The target is a peptidoglycan-binding domain-containing protein from an unclassified Kitasatospora; the sequence shown may be only one domain of it. The site is largely helical, combining the target's mostly nonpolar N-terminal segment with a surface of mixed hydrophobic and charged side chains further along the chain.

Target sequence: MAIHSLVKRAAVVTASAAIAATTLAGTASANTQAGYVGDNQANDWTAVQCVQHDFNQFSLARGGNYPSLKEDGYWGPNTRSAVIWMQNMLISYAKHADGIVGPLTGDLLLDYGDQGWDGKCRAALPTSS

The starting design is a 64-residue minibinder with three helices: DPYAGLTEDETAMVKVTLENLAFVRAHPDDEGFKRAVVKVLEVHKKDFPKFAEDLDAIKAEVLQ

Co-folded model of the target and the binder:
């Protein structure tokens, strides 16, 4: 009996694999200096503002279905709920949607949102690469 | 029931994966989002090794 076919049906749209021998040219270093953002975390003003800004870019790209955050640099319930919403949209719910911006969520925010702030957010957010 | 036999976490992973793939297919020029989706696929592959082959196939499509 084939169970679990849903991922296979949607995932196997393209035939065959072109060999994606994509070599990552130039590795960025993880930012292990930045504190996390979230409940009981460091919540540096610049880091929180970057979370809010990069989230608004993500939400806009996804059709604007989530209300824009104030980019005020203060961690609060609206920013927490937005981070959880983004984590649920991109990552499986129970394990990684905890409202904490650590290295994985920092990577996602930077890859999607931060092209216009001259690297400020890359310096301020935790990253794993 | 297309999710019969999956745990809650597996079901959530499949739904997120399908939604992210649908978005990538609709916006093939969004390179930032493609990079983000690839990072998420690698996390799911580690968390759900039973789906690793399927997740690698999706990654290959996203990177095209």
């Amino acid at each position: 009996m084939a169970i679990h076919s849903l991922v296979k049906r949607a995932a196997v749209v393209t035939a065959s694999a072109a060999i994606a021998a994509t070599t990552l040219a130039g590795t960025a270093s993880a930012n292990t200096q930045a504190g996390y953002v979230g409940d009981n975390q460091a919540n540096d003003w610049t880091a929180v503002q970057c979370v809010q800004h990069d989230f608004n870019q993500f939400s806009l790209a996804r059709g604007g279905n989530y209300p824009s955050l104030k980019e005020d640099g203060y961690w609060g319930p609206n920013t927490r709920s937005a981070v959880i919403w983004m984590q649920n949209m991109l990552i499986s719910y129970a394990k990684h949607a905890d409202g904490i911006v650590g290295p994985l969520t920092g990577d996602l925010l930077l890859d999607y949102g931060d092209q216009g702030w001259d690297g400020k957010c890359r310096a301020a957010l935790p990253t794993s690469s | 029931d297309p999710y019969a036999g999956l745990t809650e976490d597996e079901t959530a992973m499949v739904k997120v994966t399908l939604e992210n793939l649908a978005f990538v297919r609709a916006h093939p020029d969004d390179e930032g989002f493609k990079r983000a989706v690839v990072k998420v696929l690698e996390v799911h592959k580690k968390d759900f090794p039973k789906f690793a082959e399927d997740l690698d196939a999706i990654k290959a499509e996203v990177l095209q």

All structures and binding effects described here are computed and would need to be confirmed by experiment. Mutations are always in the binder, and each variant is built on and compared with the current lead, initially the starting design.

## Variant 1

G32Y+K39L+V40W scores far below the current lead. In the lead's second helix, G32 grazes target D111, K39 forms a salt bridge with it, and V40 rests against target L90 and L108. The variant cannot be placed reliably on the target. Loss of the charge pair and crowding by the new rings are both plausible causes.

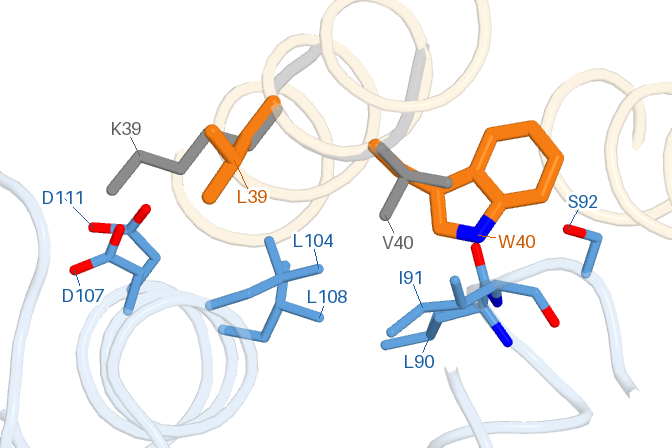
V40W and K39L, laid onto the earlier design's pose near target L90, D107, L108 and D111, with old side chains gray, new ones orange and target residues blue. Throughout, dashed lines are the polar contacts of just the one model drawn; only those that persist from model to model count as bonds in the text.

## Variant 2

With A12Y+N20V+A36Y, predicted binding is greatly reduced. In the lead, A12 lightly touches target S92, N20 hydrogen-bonds to target R62, and A36 sits just against target L108 and D111. No dependable pose emerges for the variant. Valine cannot make the side-chain hydrogen bond, and the tyrosines may need more room than is available.

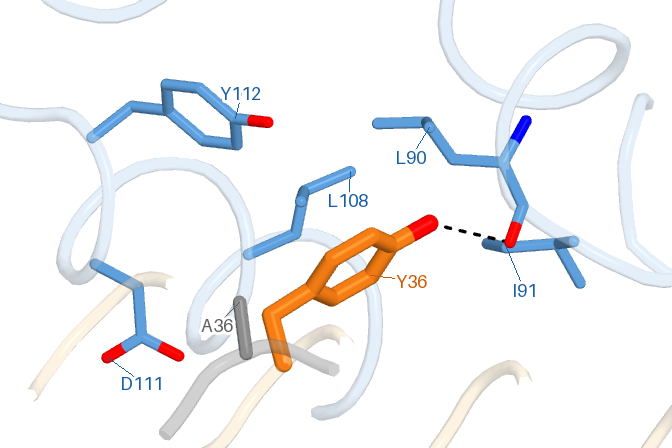
A36Y beside target L90, I91, L108, D111 and Y112.

## Variant 3

A12K is predicted to be tolerated, scoring about level with the current lead. The first-helix alanine only brushes target S92, and the lysine finds no persistent partner. With little lost or gained, the mutation is not kept.

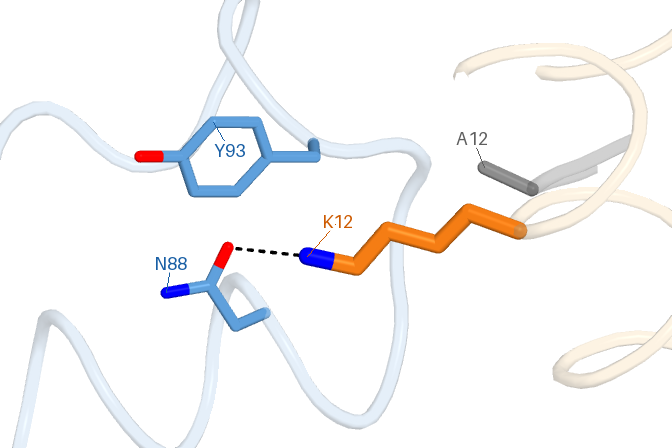
A12K with target N88 and Y93.

## Variant 4

F33W leaves predicted binding essentially unchanged. In the second helix, F33 lies against target R62 and Y112. Tryptophan keeps these contacts and reaches target F58, while binder V14 loses its contact with target L6. A larger ring appears to fit here without net benefit, and the lead stays as it is.

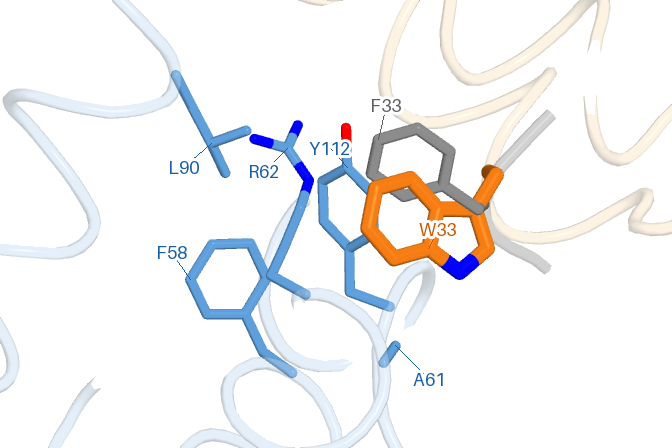
F33W among target F58, A61, R62, L90 and Y112.

## Variant 5

The predicted effect of K39E is negative. Binder K39 lies along target D107 and pairs with target D111, whereas the glutamate variant has no reliable pose. Reversing the charge probably replaces attraction with repulsion from both aspartates, which suggests that this patch suits a basic side chain.

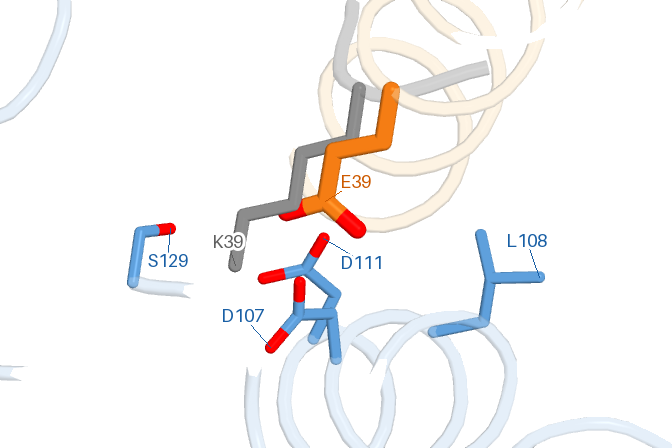
K39E near target D107, L108, D111 and S129.

## Variant 6

L18E+V40A+D47E is predicted to be damaging. In the lead, L18 contacts target L6 and A10, V40 covers target L90 and L108, and D47 forms a salt bridge with target K95 and a hydrogen bond with target H96. The variant's placement is uncertain. It puts a charge beside nonpolar residues, shrinks a hydrophobic contact and lengthens an acidic side chain, any of which could contribute.

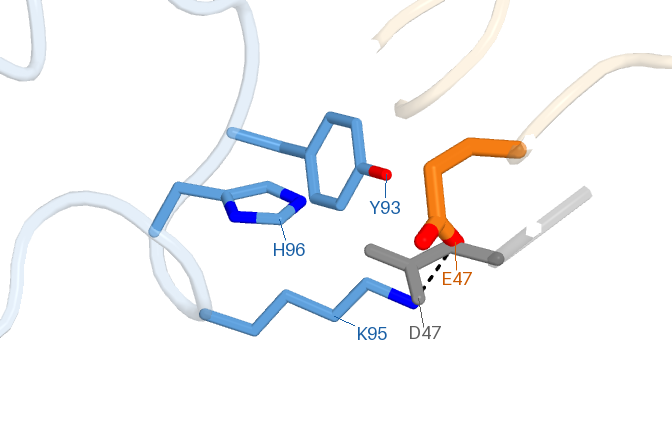
D47E beside target Y93, K95 and H96.

## Variant 7

V14A scores about the same as the current lead. The first-helix valine sits against target L6 and V7, while alanine only skims L6. Binder Y3 also loses its contact with target L6. This packing seems to contribute little, and the mutation is not carried forward.

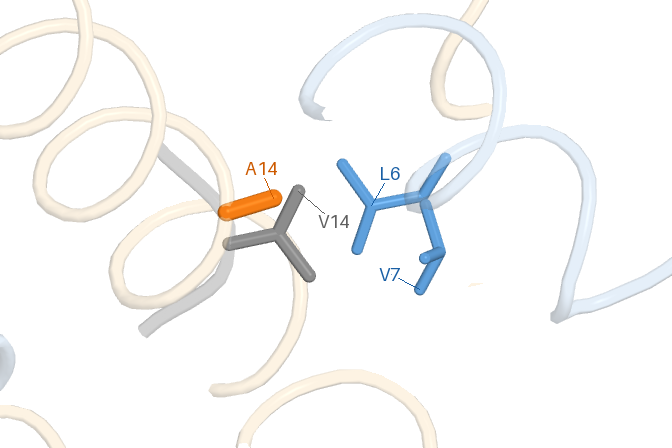
V14A next to target L6 and V7.

## Variant 8

For D30F, the modelled interaction is neither stronger nor weaker. Neither aspartate nor phenylalanine at this loop position makes lasting contact with the target, so the ring has no evident partner. Binder V43 loses its contact with target H96, at no apparent cost. The lead is retained.

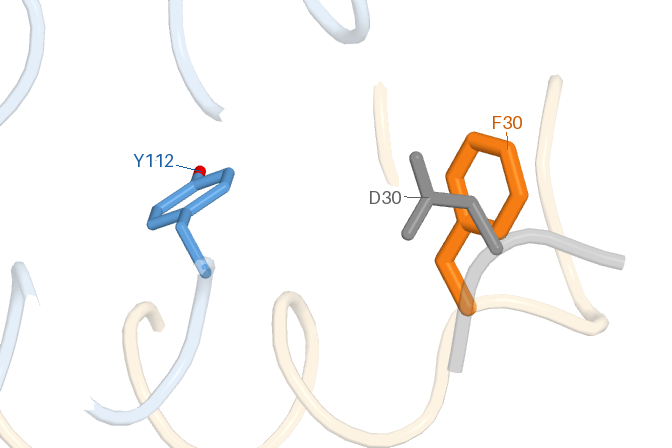
D30F with target Y112.

## Variant 9

L21F has a neutral predicted effect. In the first helix, L21 rests on target A10, but phenylalanine makes no consistent contact. The hydrogen bond from binder R25 to the backbone of target A10 also disappears. Both contacts appear dispensable in this design, and the lead is unchanged.

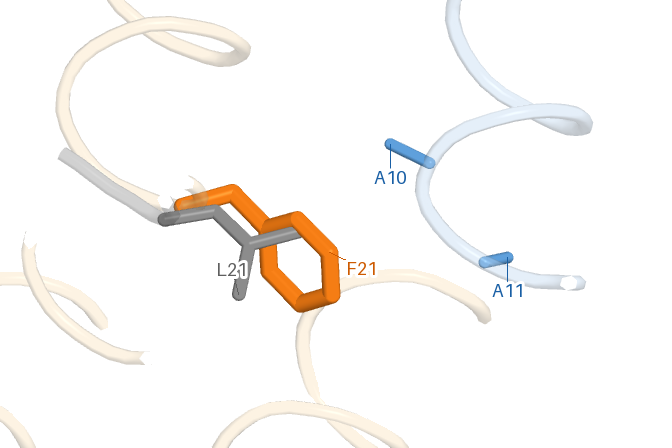
L21F near target A10 and A11.

## Variant 10

R35E weakens the modelled interaction. In the second helix, R35 lies against target D111 and forms a salt bridge with it; with glutamate, the complex is no longer modelled with confidence. As at binder position 39, the likely explanation is an acidic side chain facing an acidic part of the target.

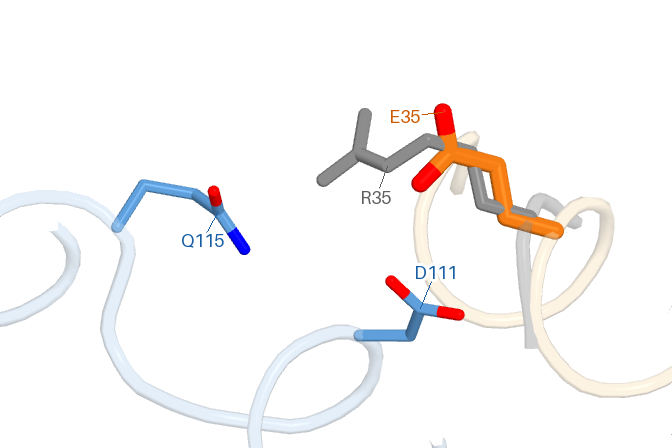
R35E with target D111 and Q115.

## Variant 11

A12K+G32A+F33D scores far above the current lead and replaces it, with all three mutations carried forward. Where F33 only packed against target R62 and Y112, D33 forms a salt bridge with R62 and a hydrogen bond with Y112, while still lying against the tyrosine. Binder K12 now rests on target S92 and Y93, where alanine scarcely reached S92. Binder A32 lightly touches target Y112 as well as D111, and may steady the helix better than glycine.

The polar pairing at position 33 is an attractive explanation, especially as A12K alone was neutral. However, no variant isolates F33D, so the gain belongs to the combination.

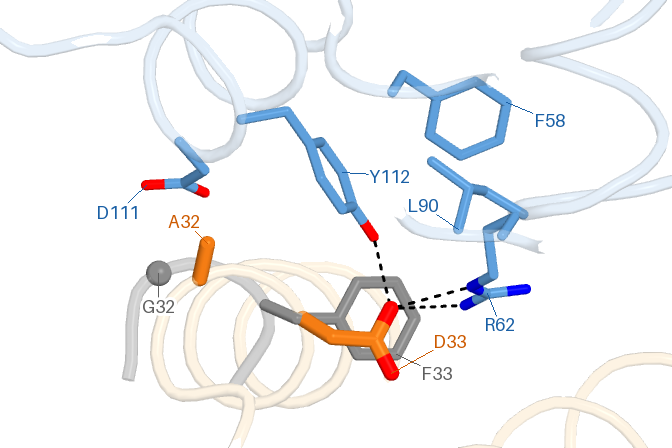
F33D and G32A among target F58, R62, L90, D111 and Y112.

## Variant 12

Predicted binding falls sharply with L21V. In the current lead, L21 only grazes target A10; valine loses that touch, and binder V14 gains a contact with target I3. These small shifts do not explain the result, particularly as phenylalanine was tolerated here in the starting design. Beta-branched valine might suit the helix or the binder's own packing less well.

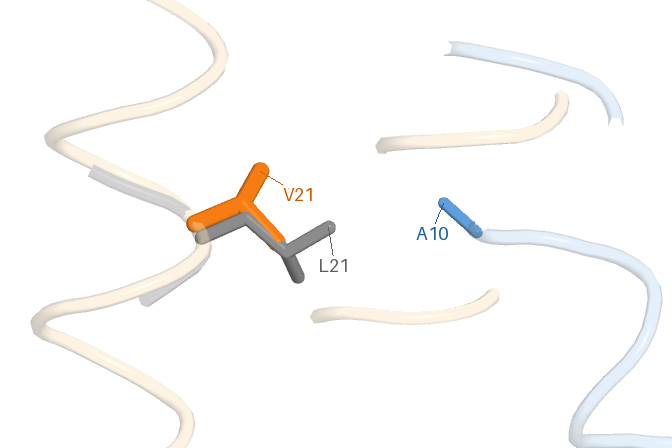
L21V beside target A10.

## Variant 13

D33N+R35P+E61T has a strongly negative predicted effect. Binder N33 keeps the hydrogen bond to target Y112 but loses the packing against it and the salt bridge with target R62. Binder P35 merely rests against target D111, giving up arginine's salt bridge and its hydrogen bond to that residue's backbone. In the third helix, T61 brushes target A11 just as E61 did.

New contacts from binder M13 and V14 to target I3, and from the backbone of binder A36 to target D111, do not compensate. The lost charge pairs and a proline in the second helix are the likeliest causes.

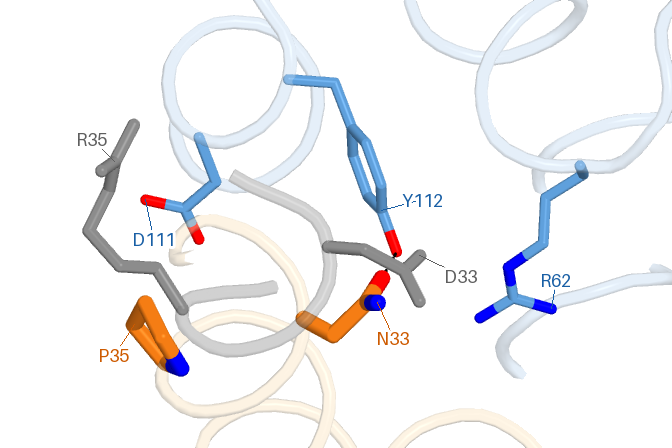
D33N and R35P near target R62, D111 and Y112.

## Variant 14

The modelled interaction gets much weaker with K12Y+R25Y+D33F. In the lead, K12 lies on target S92 and Y93, R25 hydrogen-bonds to the backbone of target A10, and D33 engages target R62 and Y112. The variant yields no trustworthy pose. Phenylalanine cannot reproduce aspartate's polar interactions, although either tyrosine may share responsibility.

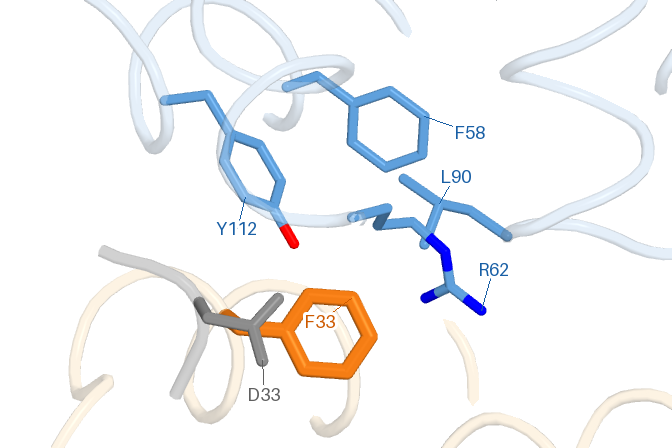
D33F among target F58, R62, L90 and Y112.

## Variant 15

K12S+F23Y+D33F is predicted to be very damaging. Serine shortens the side chain that rested on target S92 and Y93, tyrosine adds a hydroxyl to the ring lying against target R62, and the acidic partner of R62 is again removed. The binding pose is unresolved. The shared D33F fits a role for aspartate, but both this variant and the previous one also replace binder K12.

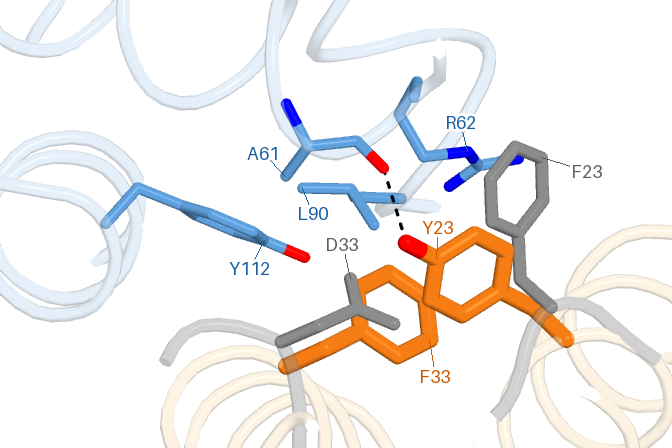
D33F and F23Y beside target A61, R62, L90 and Y112.

## Variant 16

With L6E+A36G+D54K, the design scores far below the current lead. In the lead, binder L6 contacts target I3 from a loop, A36 fits against target D111 and Y112, and third-helix D54 hydrogen-bonds to target H4 while lying against target V7 and K8. The variant does not settle into a clear pose. Lost nonpolar packing, a more flexible second helix and a new positive charge near target K8 could each play a part.

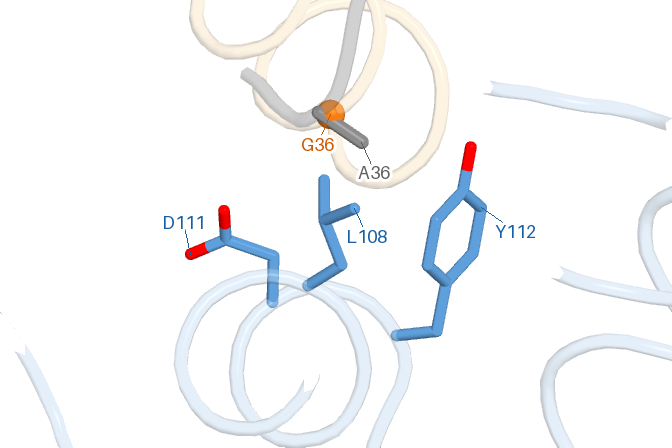
A36G next to target L108, D111 and Y112.

## Variant 17

L18Q improves predicted binding and becomes the current lead. The first-helix leucine rested on target A10, whereas glutamine only skims target L6. Elsewhere, binder D47 gains packing against target Y93. The local contacts do not account for the improvement. A neutral polar side chain may suit this lightly engaged position or allow a small adjustment of the whole binder.

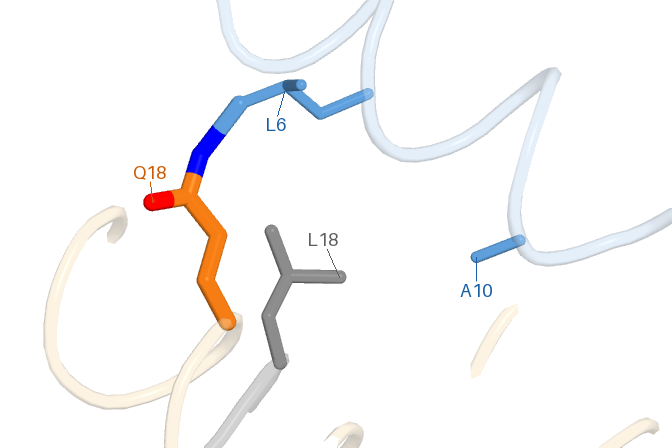
L18Q near target L6 and A10.

## The resulting design

The best design overall carries A12K+L18Q+G32A+F33D. It scores far above the starting design, and its interface is predicted with confidence.

Final sequence: DPYAGLTEDETKMVKVTQENLAFVRAHPDDEADKRAVVKVLEVHKKDFPKFAEDLDAIKAEVLQ

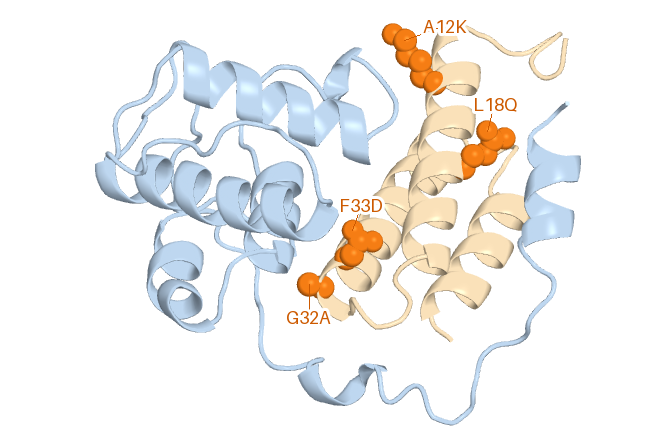
The whole final complex, with the target pale blue, the binder pale orange and the side chains that differ from the start shown as orange spheres.

## What the predictions favor

The predictions favor a second helix that complements the target's charges. Basic side chains at binder positions 35 and 39 pair with target D111, and glutamate at either position reduces predicted binding. Aspartate suits binder position 33, facing target R62 and Y112, although its benefit is seen only together with binder K12 and A32. Binder D47 pairs with target K95 and hydrogen-bonds to target Y93 and H96.

Small to medium nonpolar side chains fill the space between these charges: binder A36 against target D111 and Y112, V40 against target L90, I91 and L108, and V43 against target H96 and L104. Variants that enlarge or shrink position 36 or 40 score lower, though always with other mutations present. From the first helix, K12 rests on target S92 and Y93, V16 covers target L90, I91 and S92, and N20 and F23 engage target R62.

Packing against the target's N-terminal segment appears less demanding: glutamine is favored over leucine at binder position 18, and alanine at 14 is tolerated in the starting design. Aromatic replacements at binder positions 21, 30 and 33 bring no predicted gain. The predictions argue against acidic residues facing target D107 and D111, against valine at binder position 21 and, less certainly, against proline or glycine in the second helix where it meets target D111.